Interviewer: The target is the ACB domain-containing protein from Chrysomelidae, and the binder is a nanobody, with residues numbered sequentially along each chain.
Target sequence: MLFMGVYYQSEQEKKFKTACETARKLSKRTPNNEVIELYSLYKQATVGNINVAKPADEFARKKWEAWHSKRGVTVNKAKEQYVAKVKYLSGVYT
Starting nanobody sequence: QVQLQESGGGLVQAGGSLRLSCAASGSTAWNLLMGWYRQAPGKQREFVAISFFSLPAYAGSVKGRFTISRDNAKNTVYLQMNSLEPEDTAVYYCNVDVGMPEYWGQGTQVTVSA

Here is the predicted structure of the unmutated complex.
Amino acid sequence: MLFMGVYYQSEQEKKFKTACETARKLSKRTPNNEVIELYSLYKQATVGNINVAKPADEFARKKWEAWHSKRGVTVNKAKEQYVAKVKYLSGVYT
Amino acid sequence: QVQLQESGGGLVQAGGSLRLSCAASGSTAWNLLMGWYRQAPGKQREFVAISFFSLPAYAGSVKGRFTISRDNAKNTVYLQMNSLEPEDTAVYYCNVDVGMPEYWGQGTQVTVSA
Repeated sequence: MLFMGVYYQSEQEKKFKTACETARKLSKRTPNNEVIELYSLYKQATVGNINVAKPADEFARKKWEAWHSKRGVTVNKAKEQYVAKVKYLSGVYT
Repeated sequence: QVQLQESGGGLVQAGGSLRLSCAASGSTAWNLLMGWYRQAPGKQREFVAISFFSLPAYAGSVKGRFTISRDNAKNTVYLQMNSLEPEDTAVYYCNVDVGMPEYWGQGTQVTVSA
């Protein structure tokens, strides 16, 4: 491994971090289901495949199921989907 | 390791208001999704509200009456509870959801009298 490769951030990583900052400013009128979807993409992008047991609580289960549905999506692809989702939400819910 | 400190519970008459606070200390990397759950006697713990970044999501039974907010600089989440009803009586738990295990506060009692 070359030390220069370790210190460069991918262009995708820069876009993902920018989208996280944009997410802090998304409209509070964003519906529950969109908040859960954005959460699931964030978890797949930052953790990868879901690694916790299915919870009993209804809302926690909805979050779990949304993240579980992202199993197999690569971290890089999840970051792309997250970026696109934030852009979409910022345009629709002003 | 995240530590959660809840406050703001109490006794209030129906129609009244309370404001709950929960301060999180420790690793801030785990504070992206904070929220509130509640458990009434003899019932399962149920979702009340979460804040993912600054995006709220609410249980249908509290939407329009409760407002979640957060102060990211203080790692603190608030629950403003208006138009309280006796069925809102429960122990309210602060939660930081970082997967399993989740971090929970010790709970604060809210009692709404008729």
Structures and outcomes alike are computed: each verdict is a model's reading of the interface, not a bench measurement. Is A57I/E102D likely to make the binder stickier toward the target? Position 57 is in CDR2 and 102 is in CDR3.

Designer: Yes, likely stickier than the starting design, so this mutant becomes the current lead. The binder's Ala57 touches only the target's Asn32, while Ile57 also reaches Val35, Ile36 and Phe59. A larger greasy side chain probably suits that greasy patch. Residue 102 only grazes the target's Lys63 before and after, but the two mutations are not separated.

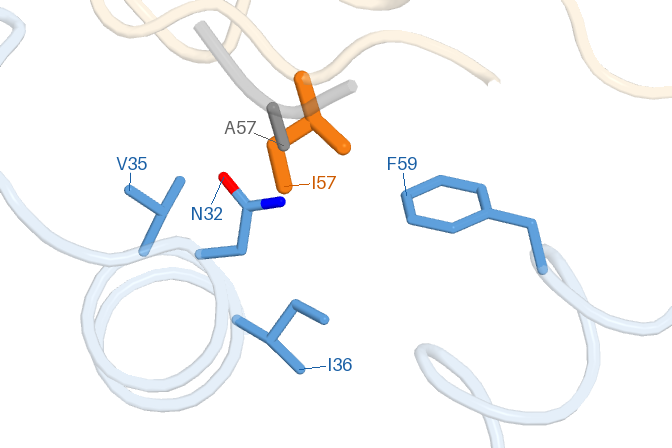
A57I beside the target's Asn32, Val35, Ile36 and Phe59, with the old side chain in gray, the new one in orange and target residues in blue. These views use one predicted model apiece and draw its polar contacts as dashes; the description keeps to bonds found in a majority of the models.

Interviewer: Please excuse the basic question, but what does A29V/M100A do to affinity for the target? One position is in CDR1, the other in CDR3.

Designer: It is predicted to leave it alone, so the current lead stays. Neither Ala29 nor Val29 has a steady target contact. Met100 rests against the target's Asn51, and Ala100 against its neighbor Val52. The binder's Trp30 also loses Arg24. Perhaps none of these contacts matters much.

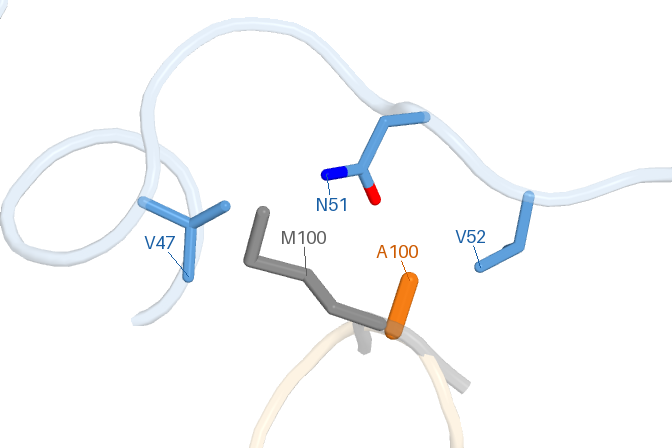
M100A in the A29V/M100A mutant, near the target's Val47, Asn51 and Val52.

Interviewer: What's the likely effect of W30S/L32E/M100A? That is two CDR1 mutations and one in CDR3.

Designer: Likely a gain in binding, and this mutant becomes the current lead. Trp30 leans on the target's Arg24, whereas Ser30 only brushes Tyr42. Leu32 has no steady contact, but Glu32 forms a salt bridge with Arg24 and sits against Tyr42. Opposite charges probably help here, though the trial doesn't isolate L32E from W30S or M100A.

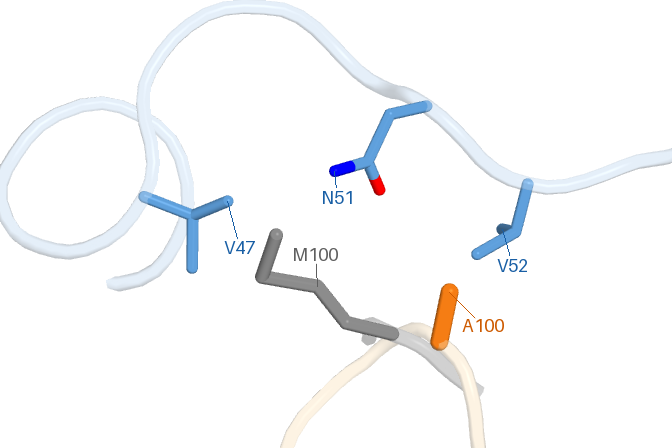
M100A in the W30S/L32E/M100A mutant, near the target's Val47, Asn51 and Val52.

Interviewer: Is A29V on its own likely to make the binder stickier toward the target?

Designer: No, likely unchanged, and the current lead stays. This CDR1 residue has no steady target contact as alanine or as valine, so a slightly larger side chain probably has nothing to gain there.

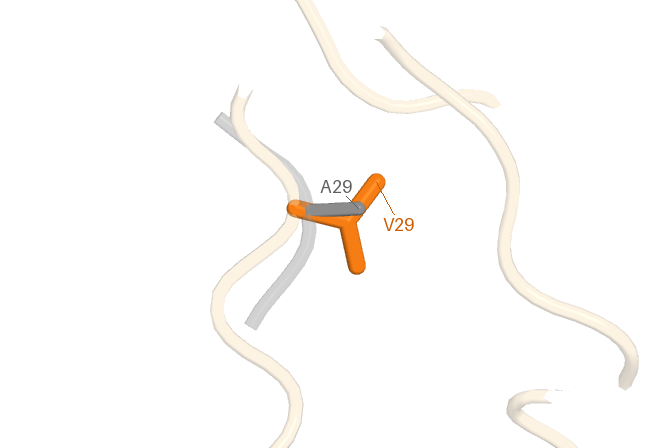
A29V in CDR1, with no target residue close enough to be drawn.

Interviewer: Please excuse another basic question, but what does F52H/D97W/V98D do to affinity? Position 52 is in CDR2, the other two in CDR3.

Designer: It is predicted to reduce it, by a large margin, so the current lead stays. Phe52 lies against the target's Val35, Leu38, Tyr39 and Tyr42, and His52 keeps only Tyr42. Asp97 gives up its salt bridges with Lys43 and Lys63 when it becomes tryptophan. Asp98 gains a backbone hydrogen bond to Lys43, but the whole binding pose shifts. Losing both greasy contact and charge pairing probably hurts, though the shares can't be divided.

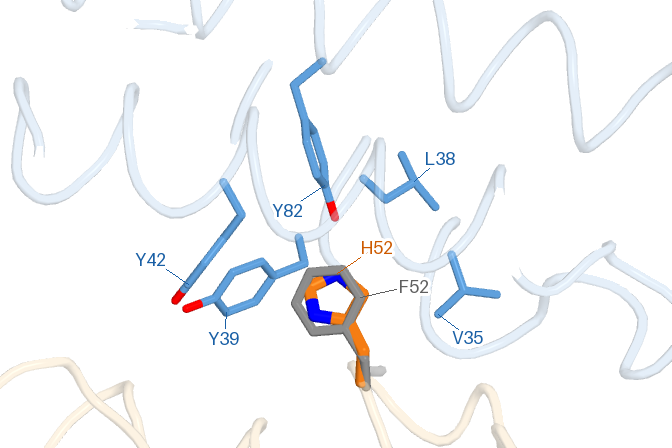
F52H near the target's Val35, Leu38, Tyr39, Tyr42 and Tyr82.

Interviewer: What's the likely effect of P101K, in CDR3?

Designer: Likely a gain in binding, so it joins the current lead. Oddly, neither Pro101 nor Lys101 has a steady target contact. The changes are elsewhere in the binder: Tyr37 hydrogen-bonds to the target's Asp57, Leu55 reaches Thr30, and the backbone of Gly99 bonds to Lys43. Those may contribute, but the contacts don't show how residue 101 brings them about.

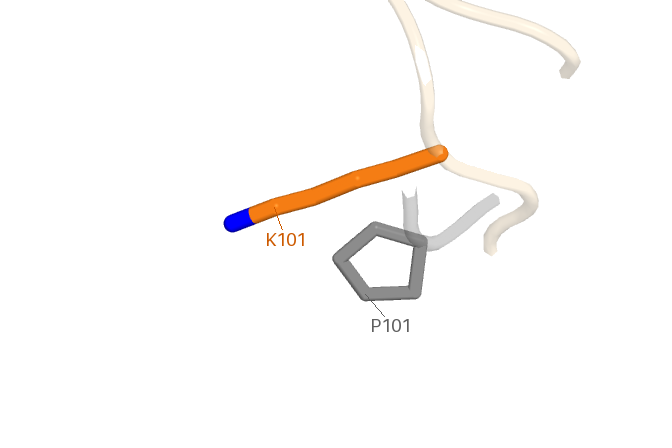
P101K in CDR3, with no target residue close enough to be drawn.

Interviewer: Is L55H, in CDR2, likely to make the binder stickier toward the target?

Designer: No, likely less sticky, and the current lead stays. Leu55 nestles against the target's Leu26, Thr30 and Val35. His55 keeps Val35, adds Lys28 and hydrogen-bonds to the backbone of Thr30, but it loses Leu26. Nearby, the binder's Phe52 also loses Leu38 and Tyr42. A more polar side chain is probably a poor trade in this greasy spot.

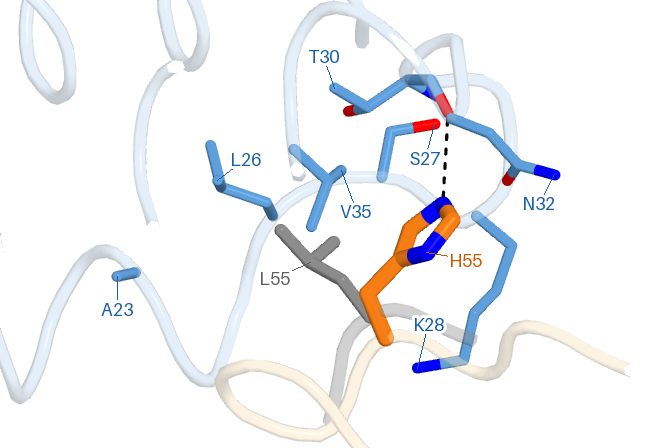
L55H near the target's Ala23, Leu26, Ser27, Lys28, Thr30, Asn32 and Val35.

Interviewer: What does E32V/S54Q/L55I do to affinity, with one mutation in CDR1 and two in CDR2?

Designer: It is predicted to reduce it, so the current lead stays. Val32 still touches the target's Tyr42 but has no charge to pair with Arg24. Ser54's backbone hydrogen bond to Lys28 gives way to a side-chain bond from Gln54 to the backbone of Arg24. Ile55 keeps all of Leu55's contacts and adds Lys28. The missing charge may matter, but three mutations move together and none can be singled out.

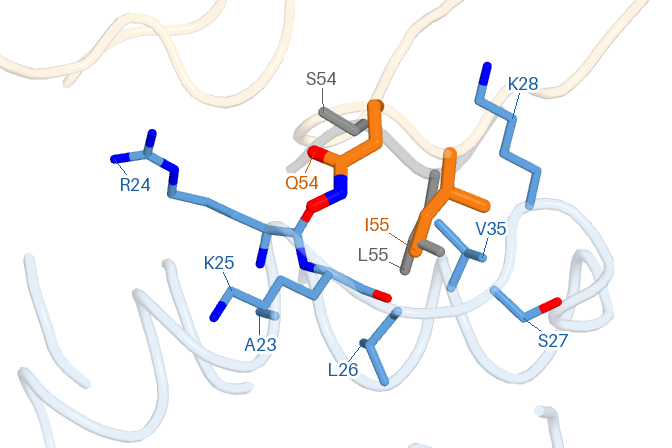
S54Q and L55I near the target's Ala23, Arg24, Lys25, Leu26, Ser27, Lys28 and Val35.

Interviewer: What's the likely effect of I57G, back in CDR2?

Designer: Likely a loss in binding, and a large one, so the current lead stays. Ile57 touches the target's Asn32, Val35, Ile36 and Phe59, while Gly57 only skims Phe59. With no side chain, glycine probably leaves that greasy patch uncovered. Binder residues Glu32, Tyr37 and Leu55 each lose a contact too.

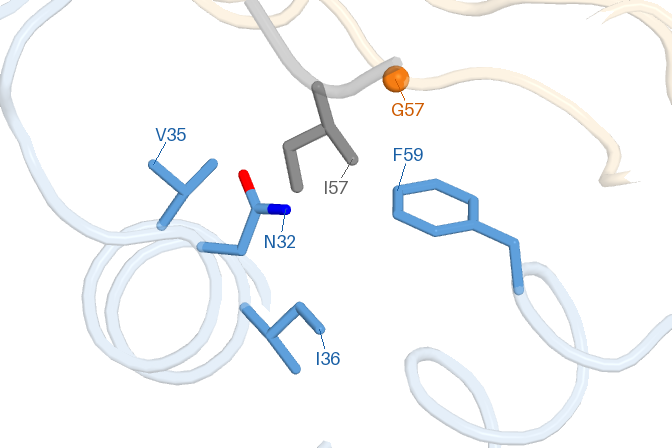
I57G beside the target's Asn32, Val35, Ile36 and Phe59.

Interviewer: Is I50F/F53L/A100R likely to make the binder stickier toward the target? The first two are in CDR2, the third in CDR3.

Designer: No, likely unchanged, so the current lead stays. Phe50 keeps the target's Phe59 and adds Tyr39 and Lys63. Leu53 keeps Ala23 and Arg24 but loses Cys20 and Tyr42. Arg100 gains hydrogen bonds at Asn49 and Asn51. Gains and losses may cancel, since Glu32, Phe52 and Leu55 each drop a contact as well.

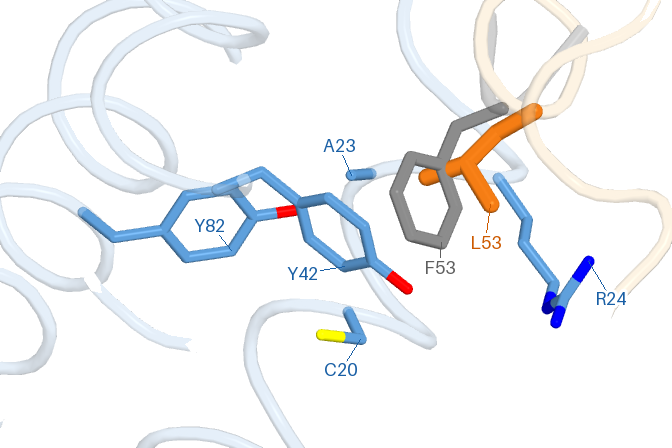
F53L near the target's Cys20, Ala23, Arg24, Tyr42 and Tyr82.

Interviewer: What does D97V, in CDR3, do to affinity for the target?

Designer: It is predicted to reduce it, and the current lead stays. Asp97 makes salt bridges with the target's Lys43 and Lys63 and both touches and hydrogen-bonds to Tyr39. Val97 only grazes Lys43. An uncharged side chain can't pair with two lysines, which probably explains the loss.

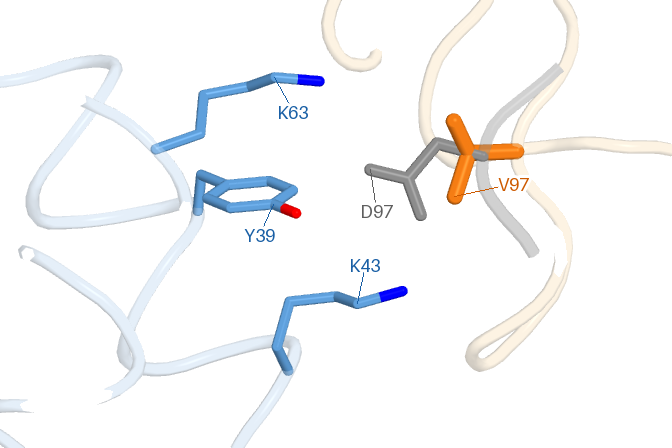
D97V near the target's Tyr39, Lys43 and Lys63.

Interviewer: What's the likely effect of E32D/S54L, one in CDR1 and one in CDR2?

Designer: Likely a loss in binding, so the current lead stays. Asp32 keeps the salt bridge with the target's Arg24 but, being shorter, no longer touches Tyr42. Leu54 lies against Arg24, and the backbone hydrogen bond from position 54 to Lys28 disappears. The binder's Tyr37 also loses its bond to Asp57. The pair doesn't show which mutation costs more.

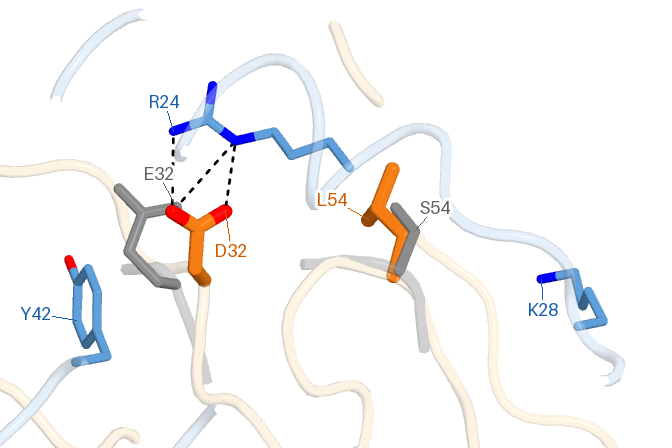
E32D and S54L near the target's Arg24, Lys28 and Tyr42.

Interviewer: Is F53M, in CDR2, likely to make the binder stickier toward the target?

Designer: No, likely unchanged, and the current lead stays. Met53 touches the same target residues as Phe53: Cys20, Ala23, Arg24 and Tyr42. Another large greasy side chain probably fills the role. Glu32 loses its contacts with Arg24 and Tyr42, but the binder's Ser30 and Asn31 pick up those residues.

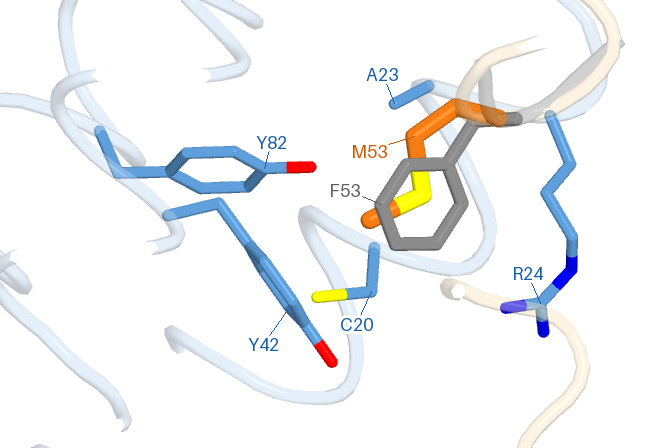
F53M near the target's Cys20, Ala23, Arg24, Tyr42 and Tyr82.

Interviewer: What does F52W, also in CDR2, do to affinity?

Designer: It is predicted to reduce it, so the current lead stays. Trp52 keeps all four of Phe52's target contacts, Val35, Leu38, Tyr39 and Tyr42, and even adds Tyr82. However, Glu32 loses its salt bridge with Arg24, and Leu55 loses Thr30. The bulkier ring may disturb its neighbors.

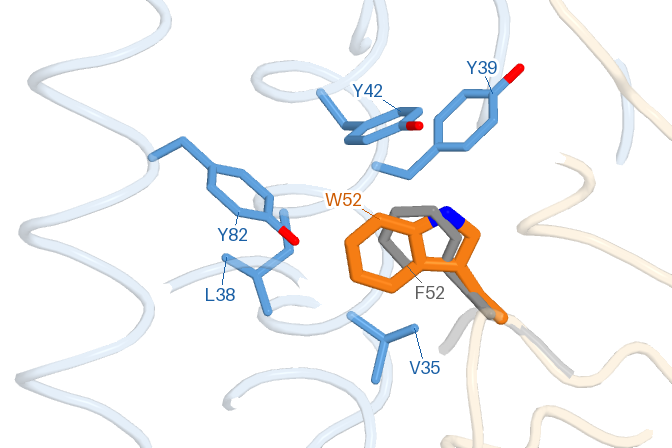
F52W near the target's Val35, Leu38, Tyr39, Tyr42 and Tyr82.

Interviewer: What's the likely effect of E32N/F52W/I57L, spanning CDR1 and CDR2?

Designer: Likely a loss in binding, a large one, and the current lead stays. Asn32 has no steady target contact here, yet Trp52 and Leu57 touch the same target residues as Phe52 and Ile57. The binder's Tyr37, Leu55 and Asp97 each lose a contact. F52W alone is already predicted to hurt, but the contacts don't account for the extra damage.

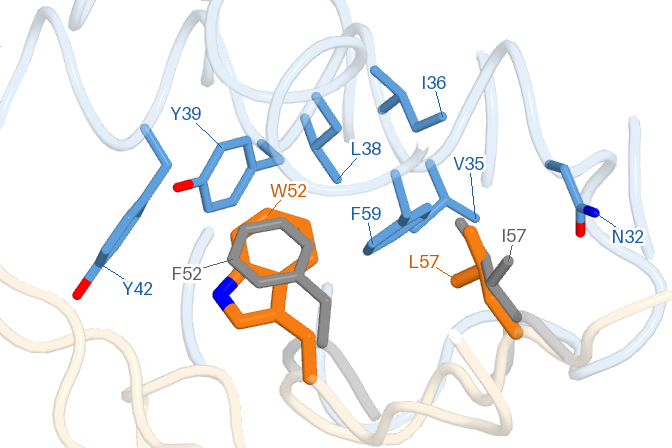
F52W and I57L near the target's Asn32, Val35, Ile36, Leu38, Tyr39, Tyr42 and Phe59.

Interviewer: Is E32N by itself likely to make the binder stickier toward the target?

Designer: No, likely unchanged, so the current lead stays. Glu32's salt bridge with the target's Arg24 and its contact with Tyr42 give way to hydrogen bonds from Asn32 to both residues. Polar bonding probably substitutes for the charge.

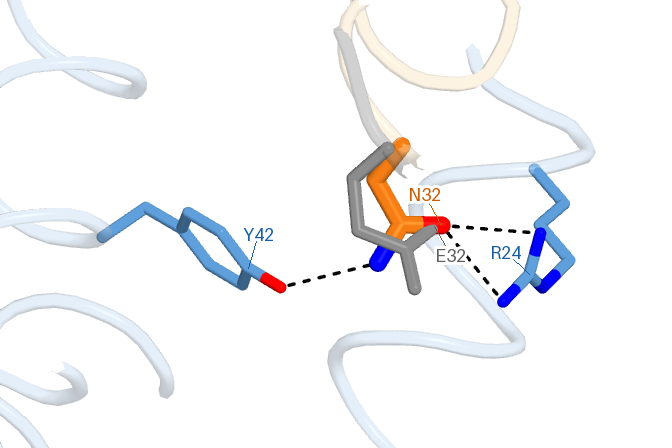
E32N near the target's Arg24 and Tyr42.

Interviewer: What does E32D/P56T do to affinity, with one mutation in CDR1 and one in CDR2?

Designer: It is predicted to leave it alone, and the current lead stays. Asp32 has no steady contact in this model, and Thr56 only skims the target's Lys28 and Asn32, where Pro56 rests firmly on Lys28. Tyr37 also loses its bond to Asp57. The contacts alone would suggest a loss, so they don't explain this result.

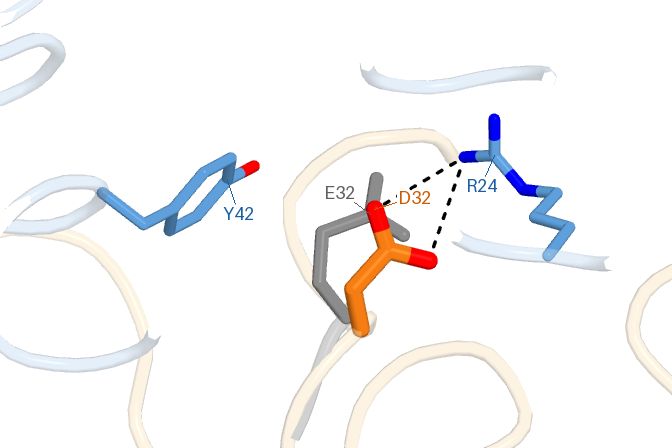
E32D near the target's Arg24 and Tyr42.

Interviewer: What's the likely effect of S54T, in CDR2?

Designer: Likely no real change, so the current lead stays. Ser54's backbone hydrogen bond to the target's Lys28 is replaced by a side-chain bond from Thr54 to the backbone of Arg24. One polar contact probably makes up for the other.

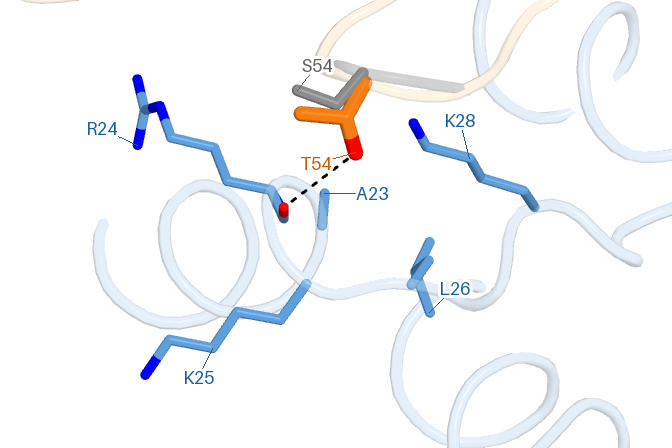
S54T near the target's Ala23, Arg24, Lys25, Leu26 and Lys28.

Interviewer: Which design comes out on top overall?

Designer: The P101K mutant, which also carries A57I, E102D, W30S, L32E and M100A. It is predicted to bind far better than the starting design, and its modelled interface is confident.
Final nanobody sequence: QVQLQESGGGLVQAGGSLRLSCAASGSTASNELMGWYRQAPGKQREFVAISFFSLPIYAGSVKGRFTISRDNAKNTVYLQMNSLEPEDTAVYYCNVDVGAKDYWGQGTQVTVSA

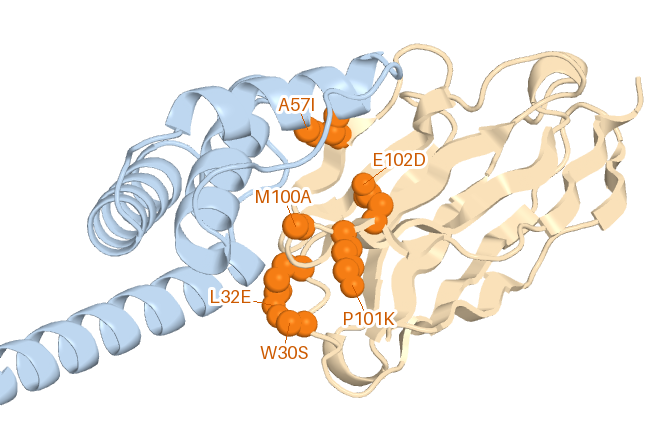
The whole final complex, with the target in pale blue, the binder in pale orange and the side chains that differ from the start as orange spheres.

Interviewer: So what does this target want from a binder?

Designer: The predictions favor a greasy CDR2 surface backed by a negative charge in CDR3. At 57, isoleucine covers the target's Asn32, Val35, Ile36 and Phe59; avoid glycine. At 52, keep phenylalanine, since tryptophan is predicted to be worse even with more contacts. At 55, keep leucine: histidine looks worse, and isoleucine is tested only alongside other mutations. Position 53 needs a greasy side chain but is less strict, with methionine doing about as well.

Aspartate at 97 faces the target's Lys43 and Lys63, and valine there is predicted to cost binding. Position 32 faces Arg24 and Tyr42, where glutamate and asparagine score alike, so a polar side chain seems enough. At 54, serine or threonine works; leucine and glutamine appear only in weaker combinations. Lysine at 101 is favored for reasons the contacts leave open, while 29 seems indifferent to alanine or valine. The binder's Leu33, Tyr37 and Phe47 also touch the target, but no mutation tests them.